The surface that the binder covers is mostly helical, with small side chains such as alanine, valine and threonine at its center and charged residues and short loops around its rim. It belongs to an uncharacterized surface protein containing fasciclin (FAS1) repeats.

Target sequence: MANDIVTIASTESKTLAAAVTAAGLVETLQSDGPFTVFAPNDAAFADIQSSVDTLLKPENKADLANVLTYHVVSGKANAADLTDGQELTTVQGGKLQVSIKDGVVKIGNATVTAADIEASNGVIHVIDTVLLP

Starting minibinder, 80 residues: MELYGYYLIVNDDYTVTLINKKGEERIFYFKDPKNMSEDKMYYEVLDRVMEFTKYDGLSDGEVYMIAANITFNLLLFRKQ

Folding the sequences together gives this model.
């Protein structure tokens, strides 16, 4: 039985686990979806550690949820489903531009470093940069 | 699991054991963990982590990380 998106992504990143929990989004991301999640790796979070520390403050819960839902797209989009120049509408409501050059997939300013990680309720793509609305 | 020198043991009966760098431990119990909202669970865990770690020199962010990871694992057990 495949694990859900939040279990897979958060087992590999204690920062992502903490962010999702602090934003109150664990049960939302465990729902049926399907979802496509662009999950930053720990190095991506470390690059903006002072912002992460600020967003984790209880008074910033809504801002944290806004950032996290910018990483989520409704529906299942495998890497093969993405096309150069495509625009993705996130659950947050903002848009993300897809760029595919020489086999390198970028979502906004972030590079996909591991694609098509299968979850029970969708798919995860690991990215090297935190997406900021 | 281990964060910042603490061992965090989260059990499927919703008991949580925190063990600090000196090997001192504290066990947390929840009155009605299956019926708590996700947010209430996080803030109760946070209060207990803050109390246990208050003299250990952790930053606020480190405390949030410990509490949130404990809560995340409690919620995984509740899903199952």
């Amino acid at each position: 039985m495949a694990n859900d998106i939040v279990t897979i992504a958060s087992t590999e990143s204690k920062t992502l686990a903490a962010a999702v929990t602090a934003a109150g989004l664990v049960e939302t991301l465990q729902s049926d979806g399907p979802f496509t999640v662009f999950a930053p790796n720990d190095a991506a979070f470390a690059d903006i550690q002072s912002s992460v520390d600020t967003l984790l403050k209880p008074e910033n819960k809504a801002d944290l949820a806004n950032v996290l839902t910018y990483h989520v797209v409704s529906g299942k989009a495998n890497a093969a489903d993405l096309t150069d120049g495509q625009e993705l509408t996130t659950v947050q409501g903002g848009k993300l531009q897809v760029s595919i050059k020489d086999g390198v997939v970028k979502i906004g300013n972030a590079t996909v470093t591991a694609a098509d990680i299968e979850a029970s309720n969708g798919v995860i793509h690991v990215i090297d940069t935190v997406l900021l609305p | 699991m281990e964060l910042y020198g603490y061992y965090l043991i989260v059990n499927d009966d919703y008991t949580v054991t925190l063990i600090n760098k000196k090997g001192e431990e504290r066990i947390f119990y929840f009155k009605d963990p299956k019926n708590m909202s996700e947010d209430k669970m996080y803030y109760e865990v946070l209060d207990r982590v803050m109390e246990f770690t208050k003299y250990d020199g952790l930053s606020d962010g480190e405390v949030y990380m410990i509490a949130a990871n404990i809560t995340f694992n409690l919620l995984l057990f509740r899903k199952q």

The binder meets this surface with its second helix, part of its first helix and the start of its first strand. All structures and outcomes here are computed rather than measured, so read every effect on binding as a prediction. Each mutant is made from the best design so far, called the parent, and its substitutions are kept only if it improves on that parent.

We begin with Tyr64Ser, in the binder's second helix, where the tyrosine lies against target Leu56, Lys57 and Pro58. One would expect this mutant to bind far more weakly than the parent. Serine touches Leu56 and hydrogen bonds to its backbone, but reaches neither Lys57 nor Pro58. The new bond apparently cannot replace the broad surface of a ring.

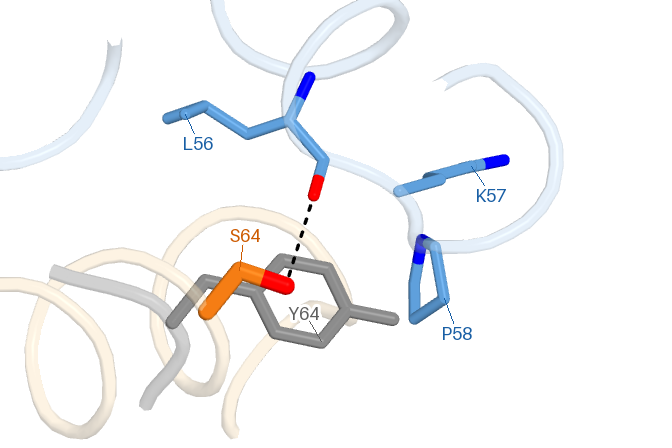
Tyr64Ser, with the old side chain in gray, the new one in orange, and target Leu56, Lys57 and Pro58 in blue. Each close-up shows one of several predicted models, with close polar atoms joined by dashes; only those that persist from model to model count as bonds in the text.

The Leu3Trp mutant alters a first-strand leucine that rests on target Lys14. It is predicted to be a weaker binder than the parent. Tryptophan still touches Lys14, but binder Met1 and Met65 no longer do, which suggests that the bulky indole displaces its neighbors.

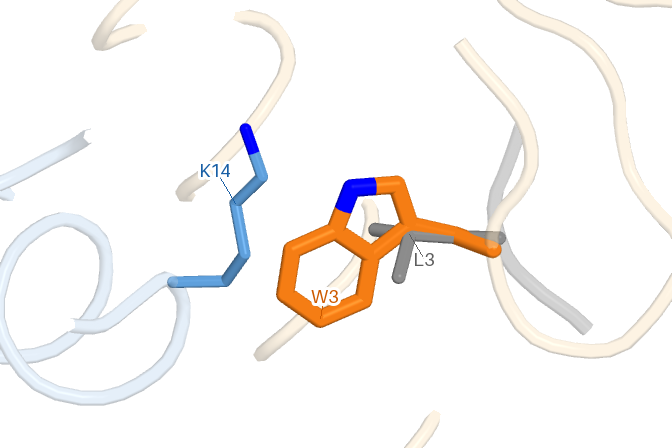
Leu3Trp beside target Lys14.

Met65Ile and Phe72Leu come together in the second helix. The methionine touches target Lys14, Thr15 and Leu56, and the phenylalanine covers target Val6, Ser10, Ala17 and Val26. Predicted affinity falls. Isoleucine keeps Leu56 but trades Lys14 and Thr15 for Ala18, while leucine loses Ser10. Shorter reach is a plausible cause at either position.

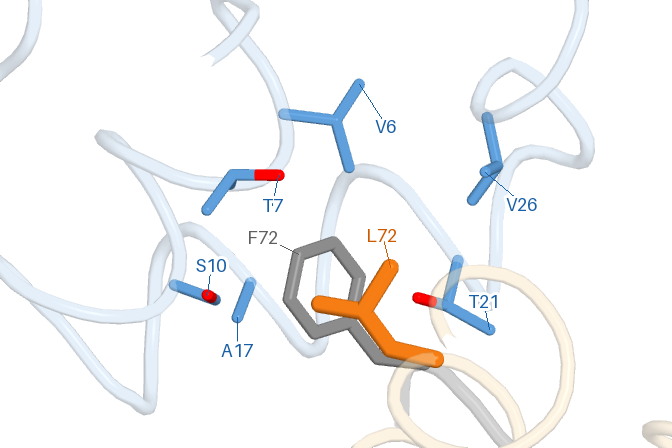
Phe72Leu among target Val6, Ser10, Ala17 and Val26.

Now take Glu38Lys with Asn69Gln. Glu38, in the first helix, hydrogen bonds to the backbone of target Leu25, Val26 and Glu27, despite the like charge of Glu27. Asn69, in the second helix, bonds to the backbone of target Lys14. The computed outcome is a steep decline in binding. The mutant cannot be placed reliably on the target, so we have no new contacts to read. Lysine cannot accept hydrogen bonds from backbone amides as a carboxylate does, though the longer glutamine may also contribute.

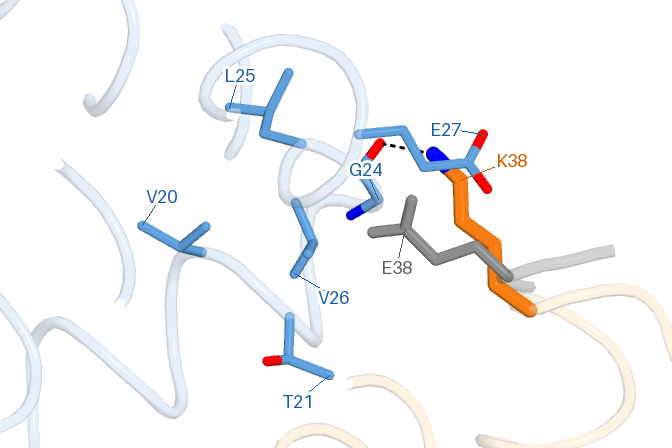
Glu38Lys with target Gly24, Leu25, Val26 and Glu27.

Asp39Glu lengthens a first-helix residue that forms a salt bridge with target Lys61, and Phe72Leu again replaces the ring over target Val6, Ser10, Ala17 and Val26. We would expect this pair to bind more weakly than the parent. The salt bridge survives, but leucine retains only Ala17 and Val26. Both mutants containing Leu72 thus point to an underfilled patch, although neither isolates that substitution.

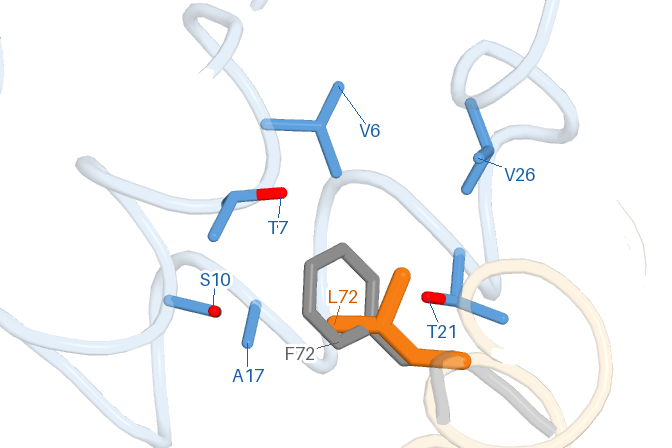
Phe72Leu facing target Val6, Thr7, Ser10, Ala17, Thr21 and Val26.

Leu3Lys puts a charged side chain in place of the leucine against target Lys14. In the model, this mutant is the weaker binder. Lys3 makes no lasting contact with the target, and binder Met1 and Met65 again leave Lys14. Charge repulsion may play a part, but the similar result with tryptophan suggests that leucine's fit holds this cluster together.

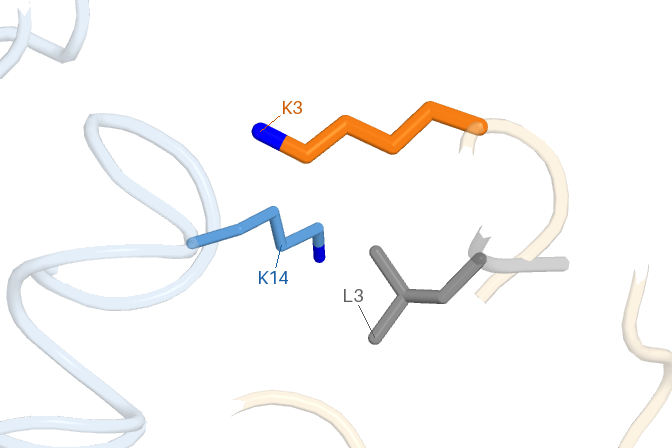
Leu3Lys beside target Lys14.

Lys79His lies at the end of the second helix, where the lysine forms a salt bridge with target Asp4 and touches Gln30. Predicted affinity rises, and this mutant becomes the parent. Histidine keeps the Gln30 contact and gives up the salt bridge, so the contacts do not explain the gain. Exposed salt bridges are often worth little, which may be why the loss is tolerated.

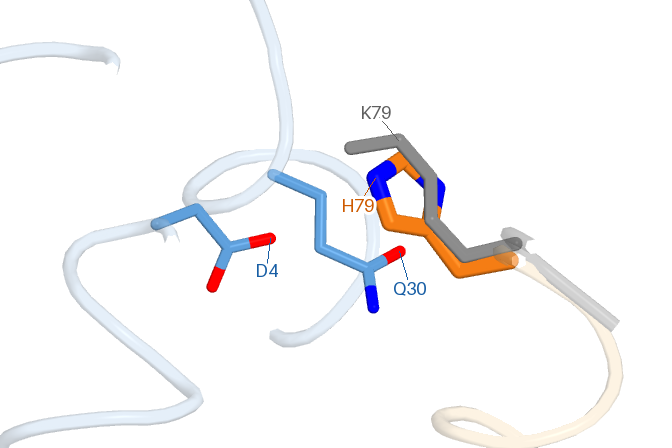
Lys79His with target Asp4 and Gln30.

One helical turn back, Leu76His replaces a leucine that leans on target Thr7. The modeled outcome is a large decline. Histidine still touches Thr7 and even hydrogen bonds to it, but binder Leu3 loses target Lys14, and binder Asn69 loses its bond to the Lys14 backbone. The polar ring may be costly to bury, or it may shift how the helix sits.

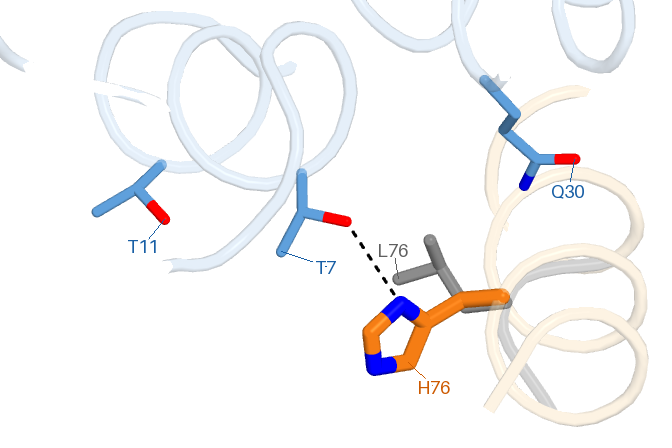
Leu76His near target Thr7, Thr11 and Gln30.

Tyr43Val changes a first-helix residue that only grazes target Pro58. The mutant is expected to bind less tightly than the parent. Valine has no persistent target contact, and binder Leu76 comes away from target Thr7. The effect may be indirect, since a small, beta-branched residue could support the helix less well.

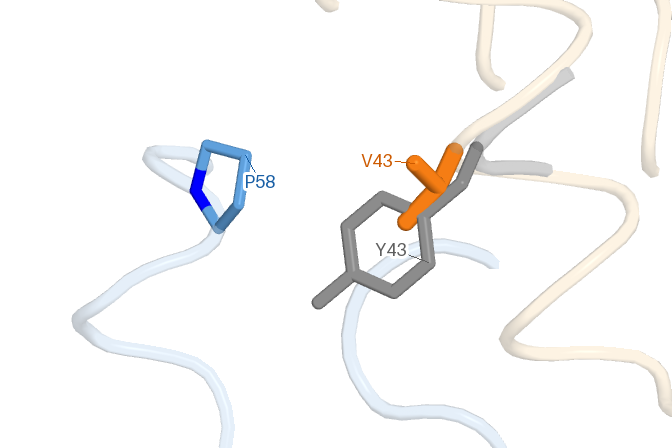
Tyr43Val near target Pro58.

Another mutant combines Tyr64Met with His79Thr. The tyrosine spans target Leu56, Lys57 and Pro58, and the histidine touches target Gln30. This is predicted to be a much weaker binder than the parent. Methionine misses Pro58, and threonine only brushes Gln30. Aromatic rings stack well against proline, so the loss of that pairing is a likely cause, though position 79 may share the blame.

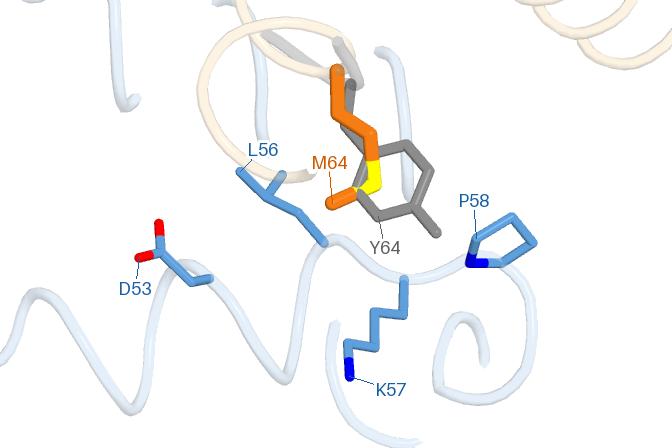
Tyr64Met with target Asp53, Leu56, Lys57 and Pro58.

Tyr64Gln, made alone, offers a flexible amide to the same stretch of target, Leu56 to Pro58. Computed affinity falls sharply. No dependable bound arrangement emerges, so the contacts are unknown. Together with serine and methionine, glutamine suggests that this site needs the flat face of the ring.

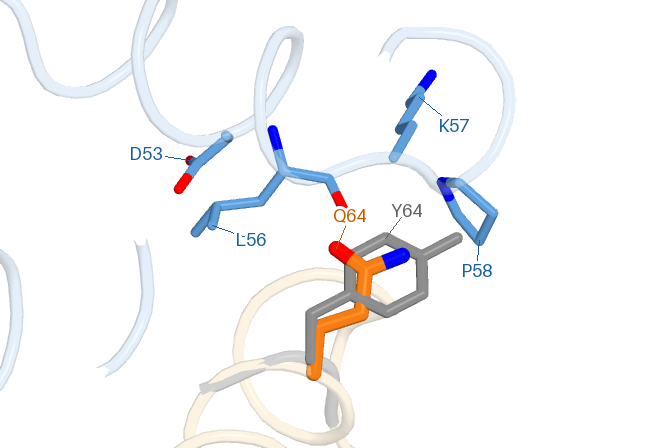
Tyr64Gln with target Asp53, Leu56, Lys57 and Pro58.

In the first helix, Tyr42Val replaces a ring that covers target Thr21 and Ala22. The predicted result is a large loss of binding. Valine reaches only Thr21, and binder Ala68 loses its own contact with that threonine. Because these target side chains are short, the binder probably has to supply the bulk that closes the gap.

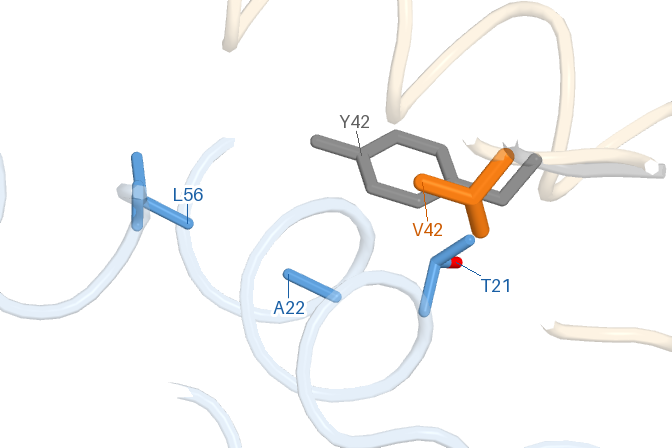
Tyr42Val with target Thr21, Ala22 and Leu56.

Gly61Ser adds a side chain at a second-helix position that has no regular contact with the target. One would expect this mutant to bind more tightly, and it becomes the parent, carrying His79 with it. Serine touches target Asp53 and hydrogen bonds to it. A small hydroxyl suits a carboxylate, and the gain likely comes from adding a bond without sacrificing any packing. Replacing glycine may also steady the helix.

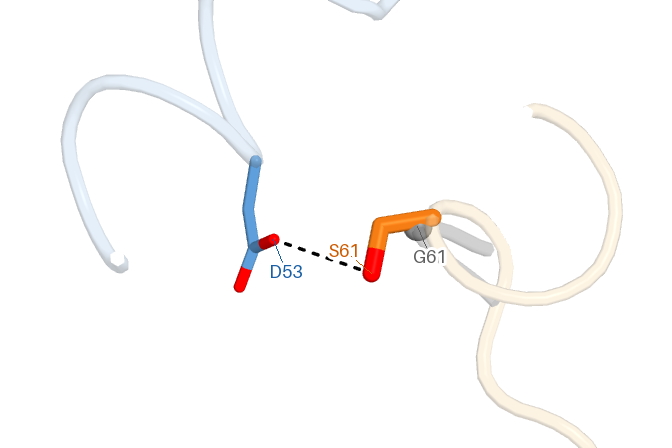
Gly61Ser beside target Asp53.

Tyr42Asp and Arg78Lys are made together, changing the ring over target Thr21 and Ala22 and a second-helix arginine that forms a salt bridge with target Glu27. The mutant is modeled as by far the weaker binder. Its placement on the target is uncertain, leaving no contacts to interpret. Aspartate, like valine, lacks the bulk of tyrosine, and its charge would be costly to bury, but we cannot separate its effect from that of Lys78.

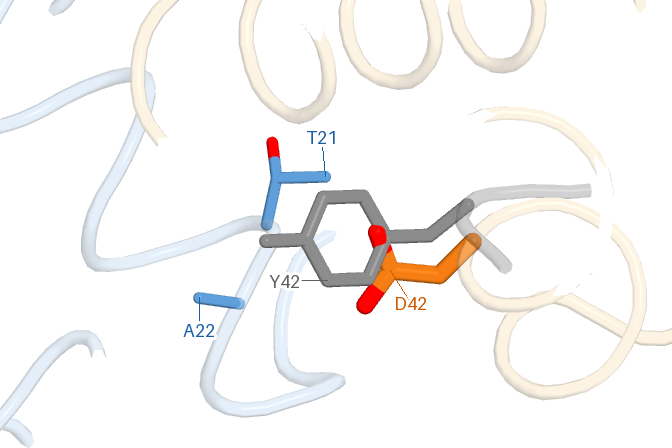
Tyr42Asp with target Thr21 and Ala22.

Ile70Ala and Arg78Ile both lie in the second helix. Ile70 has no sustained target contact, while Arg78 pairs with target Glu27. Predicted affinity rises, and both substitutions pass into the parent. Neither new residue engages the target, but binder His79 now rests against Glu27 and hydrogen bonds to both it and Gln30. Elsewhere, binder Met65 loses a contact with target Ala18. Removing the arginine may make room for the histidine, although Ala70 could also act through the binder's own packing.

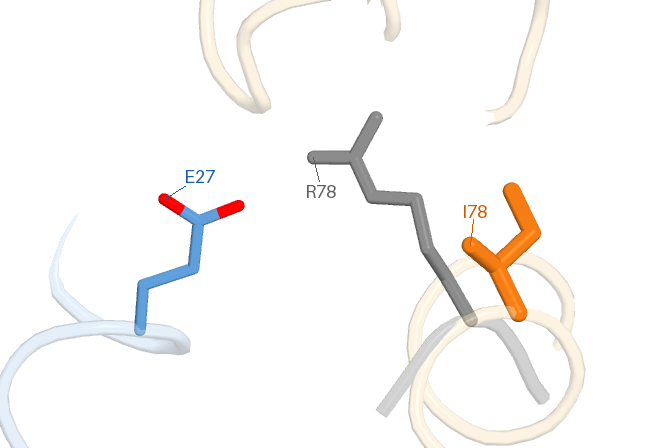
Arg78Ile near target Glu27.

Consider Met1Glu with Met65Phe. Both methionines touch target Lys14, and Met65 also reaches Thr15 and Leu56. The computed outcome is a steep decline. Glu1 forms a salt bridge with Lys14, while Phe65 keeps Lys14 and Thr15 but exchanges Leu56 for Ala18. Packing is also lost between binder Tyr42 and target Thr21, and between binder Asn69 and Lys14. The rigid ring may unsettle its neighbors, or the salt bridge may be a poor trade for nonpolar contact.

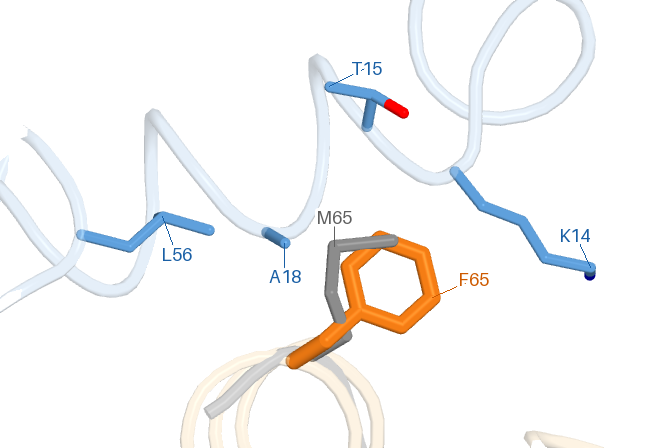
Met65Phe among target Lys14, Thr15, Ala18 and Leu56.

Ala68Gly removes a second-helix methyl group that sits against target Ala18 and Thr21. We would expect this mutant to bind about as tightly as the parent, which therefore keeps its alanine. Glycine only skims target Ala17, Ala18 and Thr21, while binder Phe72 picks up target Val20. A small loss and a small gain may cancel.

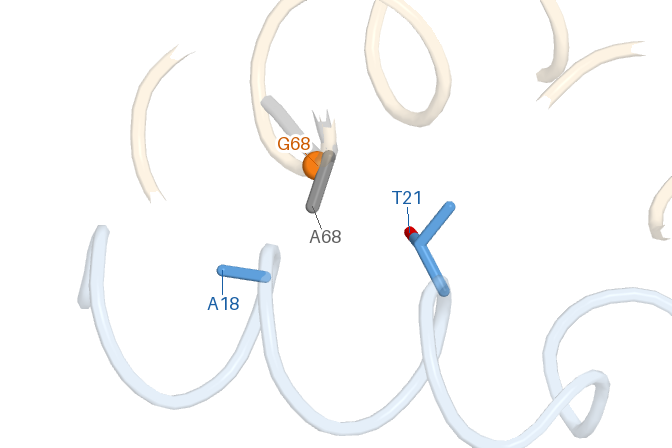
Ala68Gly facing target Ala18 and Thr21.

The Thr17Ile and Met65His mutant changes a third-strand residue with no stable target contact, along with the methionine that spans target Lys14, Thr15 and Leu56. It is predicted to be a much weaker binder. Ile17 stays off the target, and His65 touches Ala18 and Leu56 but neither Lys14 nor Thr15. The shorter, more polar histidine is the likelier cause, though an effect of Ile17 on the fold cannot be excluded.

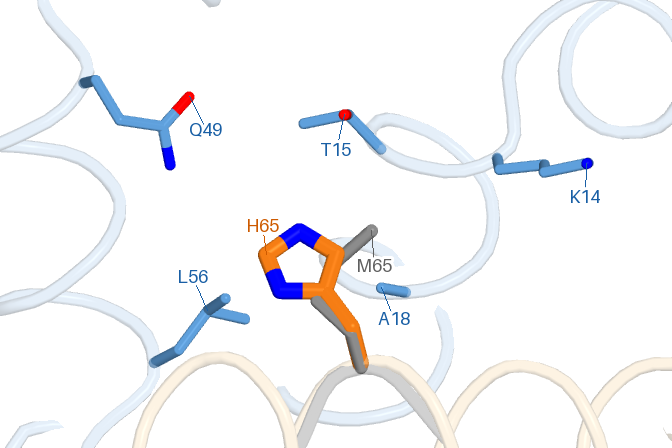
Met65His among target Lys14, Thr15, Ala18, Gln49 and Leu56.

Met65Gln alone puts a polar side chain of similar length between target Lys14, Thr15 and Leu56. Modeled affinity falls. Glutamine contacts Ala18 and Leu56 and lets go of Lys14 and Thr15, and a new hydrogen bond from the backbone of binder Glu2 to Lys14 does not appear to compensate. Of the residues tried here, only methionine spans Lys14 to Leu56, probably because it is at once long, flexible and nonpolar.

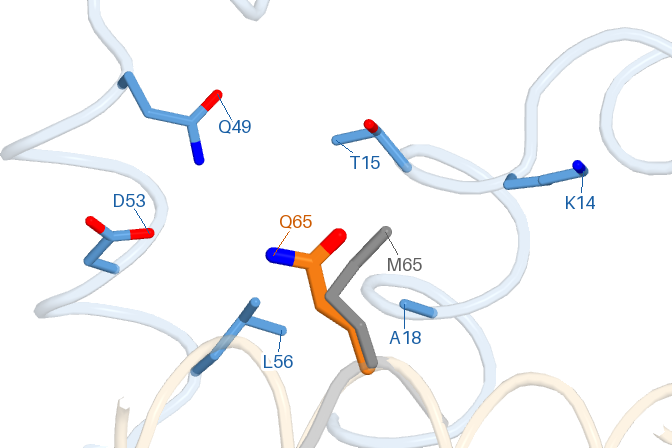
Met65Gln among target Lys14, Thr15, Ala18, Asp53 and Leu56.

The best design of the series is therefore the parent carrying Gly61Ser, Ile70Ala, Arg78Ile and Lys79His. It is predicted to bind far better than the starting design, and its interface is modeled with confidence.

Final sequence: MELYGYYLIVNDDYTVTLINKKGEERIFYFKDPKNMSEDKMYYEVLDRVMEFTKYDGLSDSEVYMIAANATFNLLLFIHQ

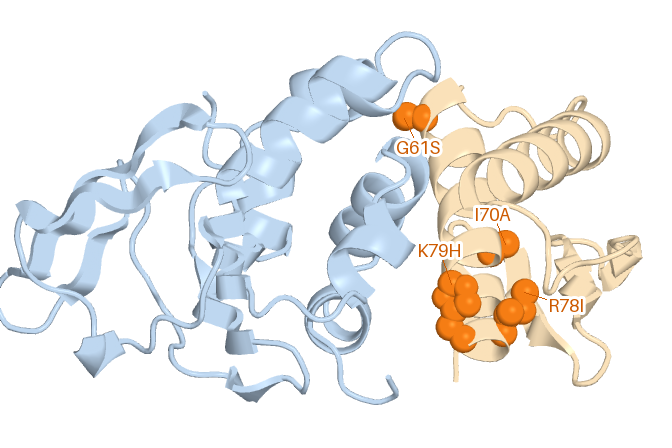
The whole final complex, with the target in pale blue, the binder in pale orange, and the side chains that differ from the start as orange spheres.

Against this target, the predictions favor large side chains laid over the nonpolar patches: Tyr42 on target Thr21 and Ala22, Tyr64 on target Leu56 to Pro58 and, on less direct evidence, Phe72 between target Val6 and Val26. They favor flexible or aliphatic nonpolar residues nearby, with Met65 bridging target Lys14 and Leu56, Leu3 against that same lysine, and Leu76 on target Thr7. Binder position 68 accepts either alanine or glycine, and position 43 prefers tyrosine to valine despite its marginal contact.

Around this core, the favored polar groups are a serine at 61 for target Asp53 and a histidine at 79 for target Glu27 and Gln30, best accompanied by binder Ala70 and Ile78. Binder Glu38 and Asn69, which bond to the target backbone, appear worth keeping, though they were changed only as a pair. The predictions argue against shrinking the aromatic residues, crowding target Lys14 or placing a positive charge beside it, and giving up a well-fitted nonpolar or aromatic side chain to gain a hydrogen bond or salt bridge.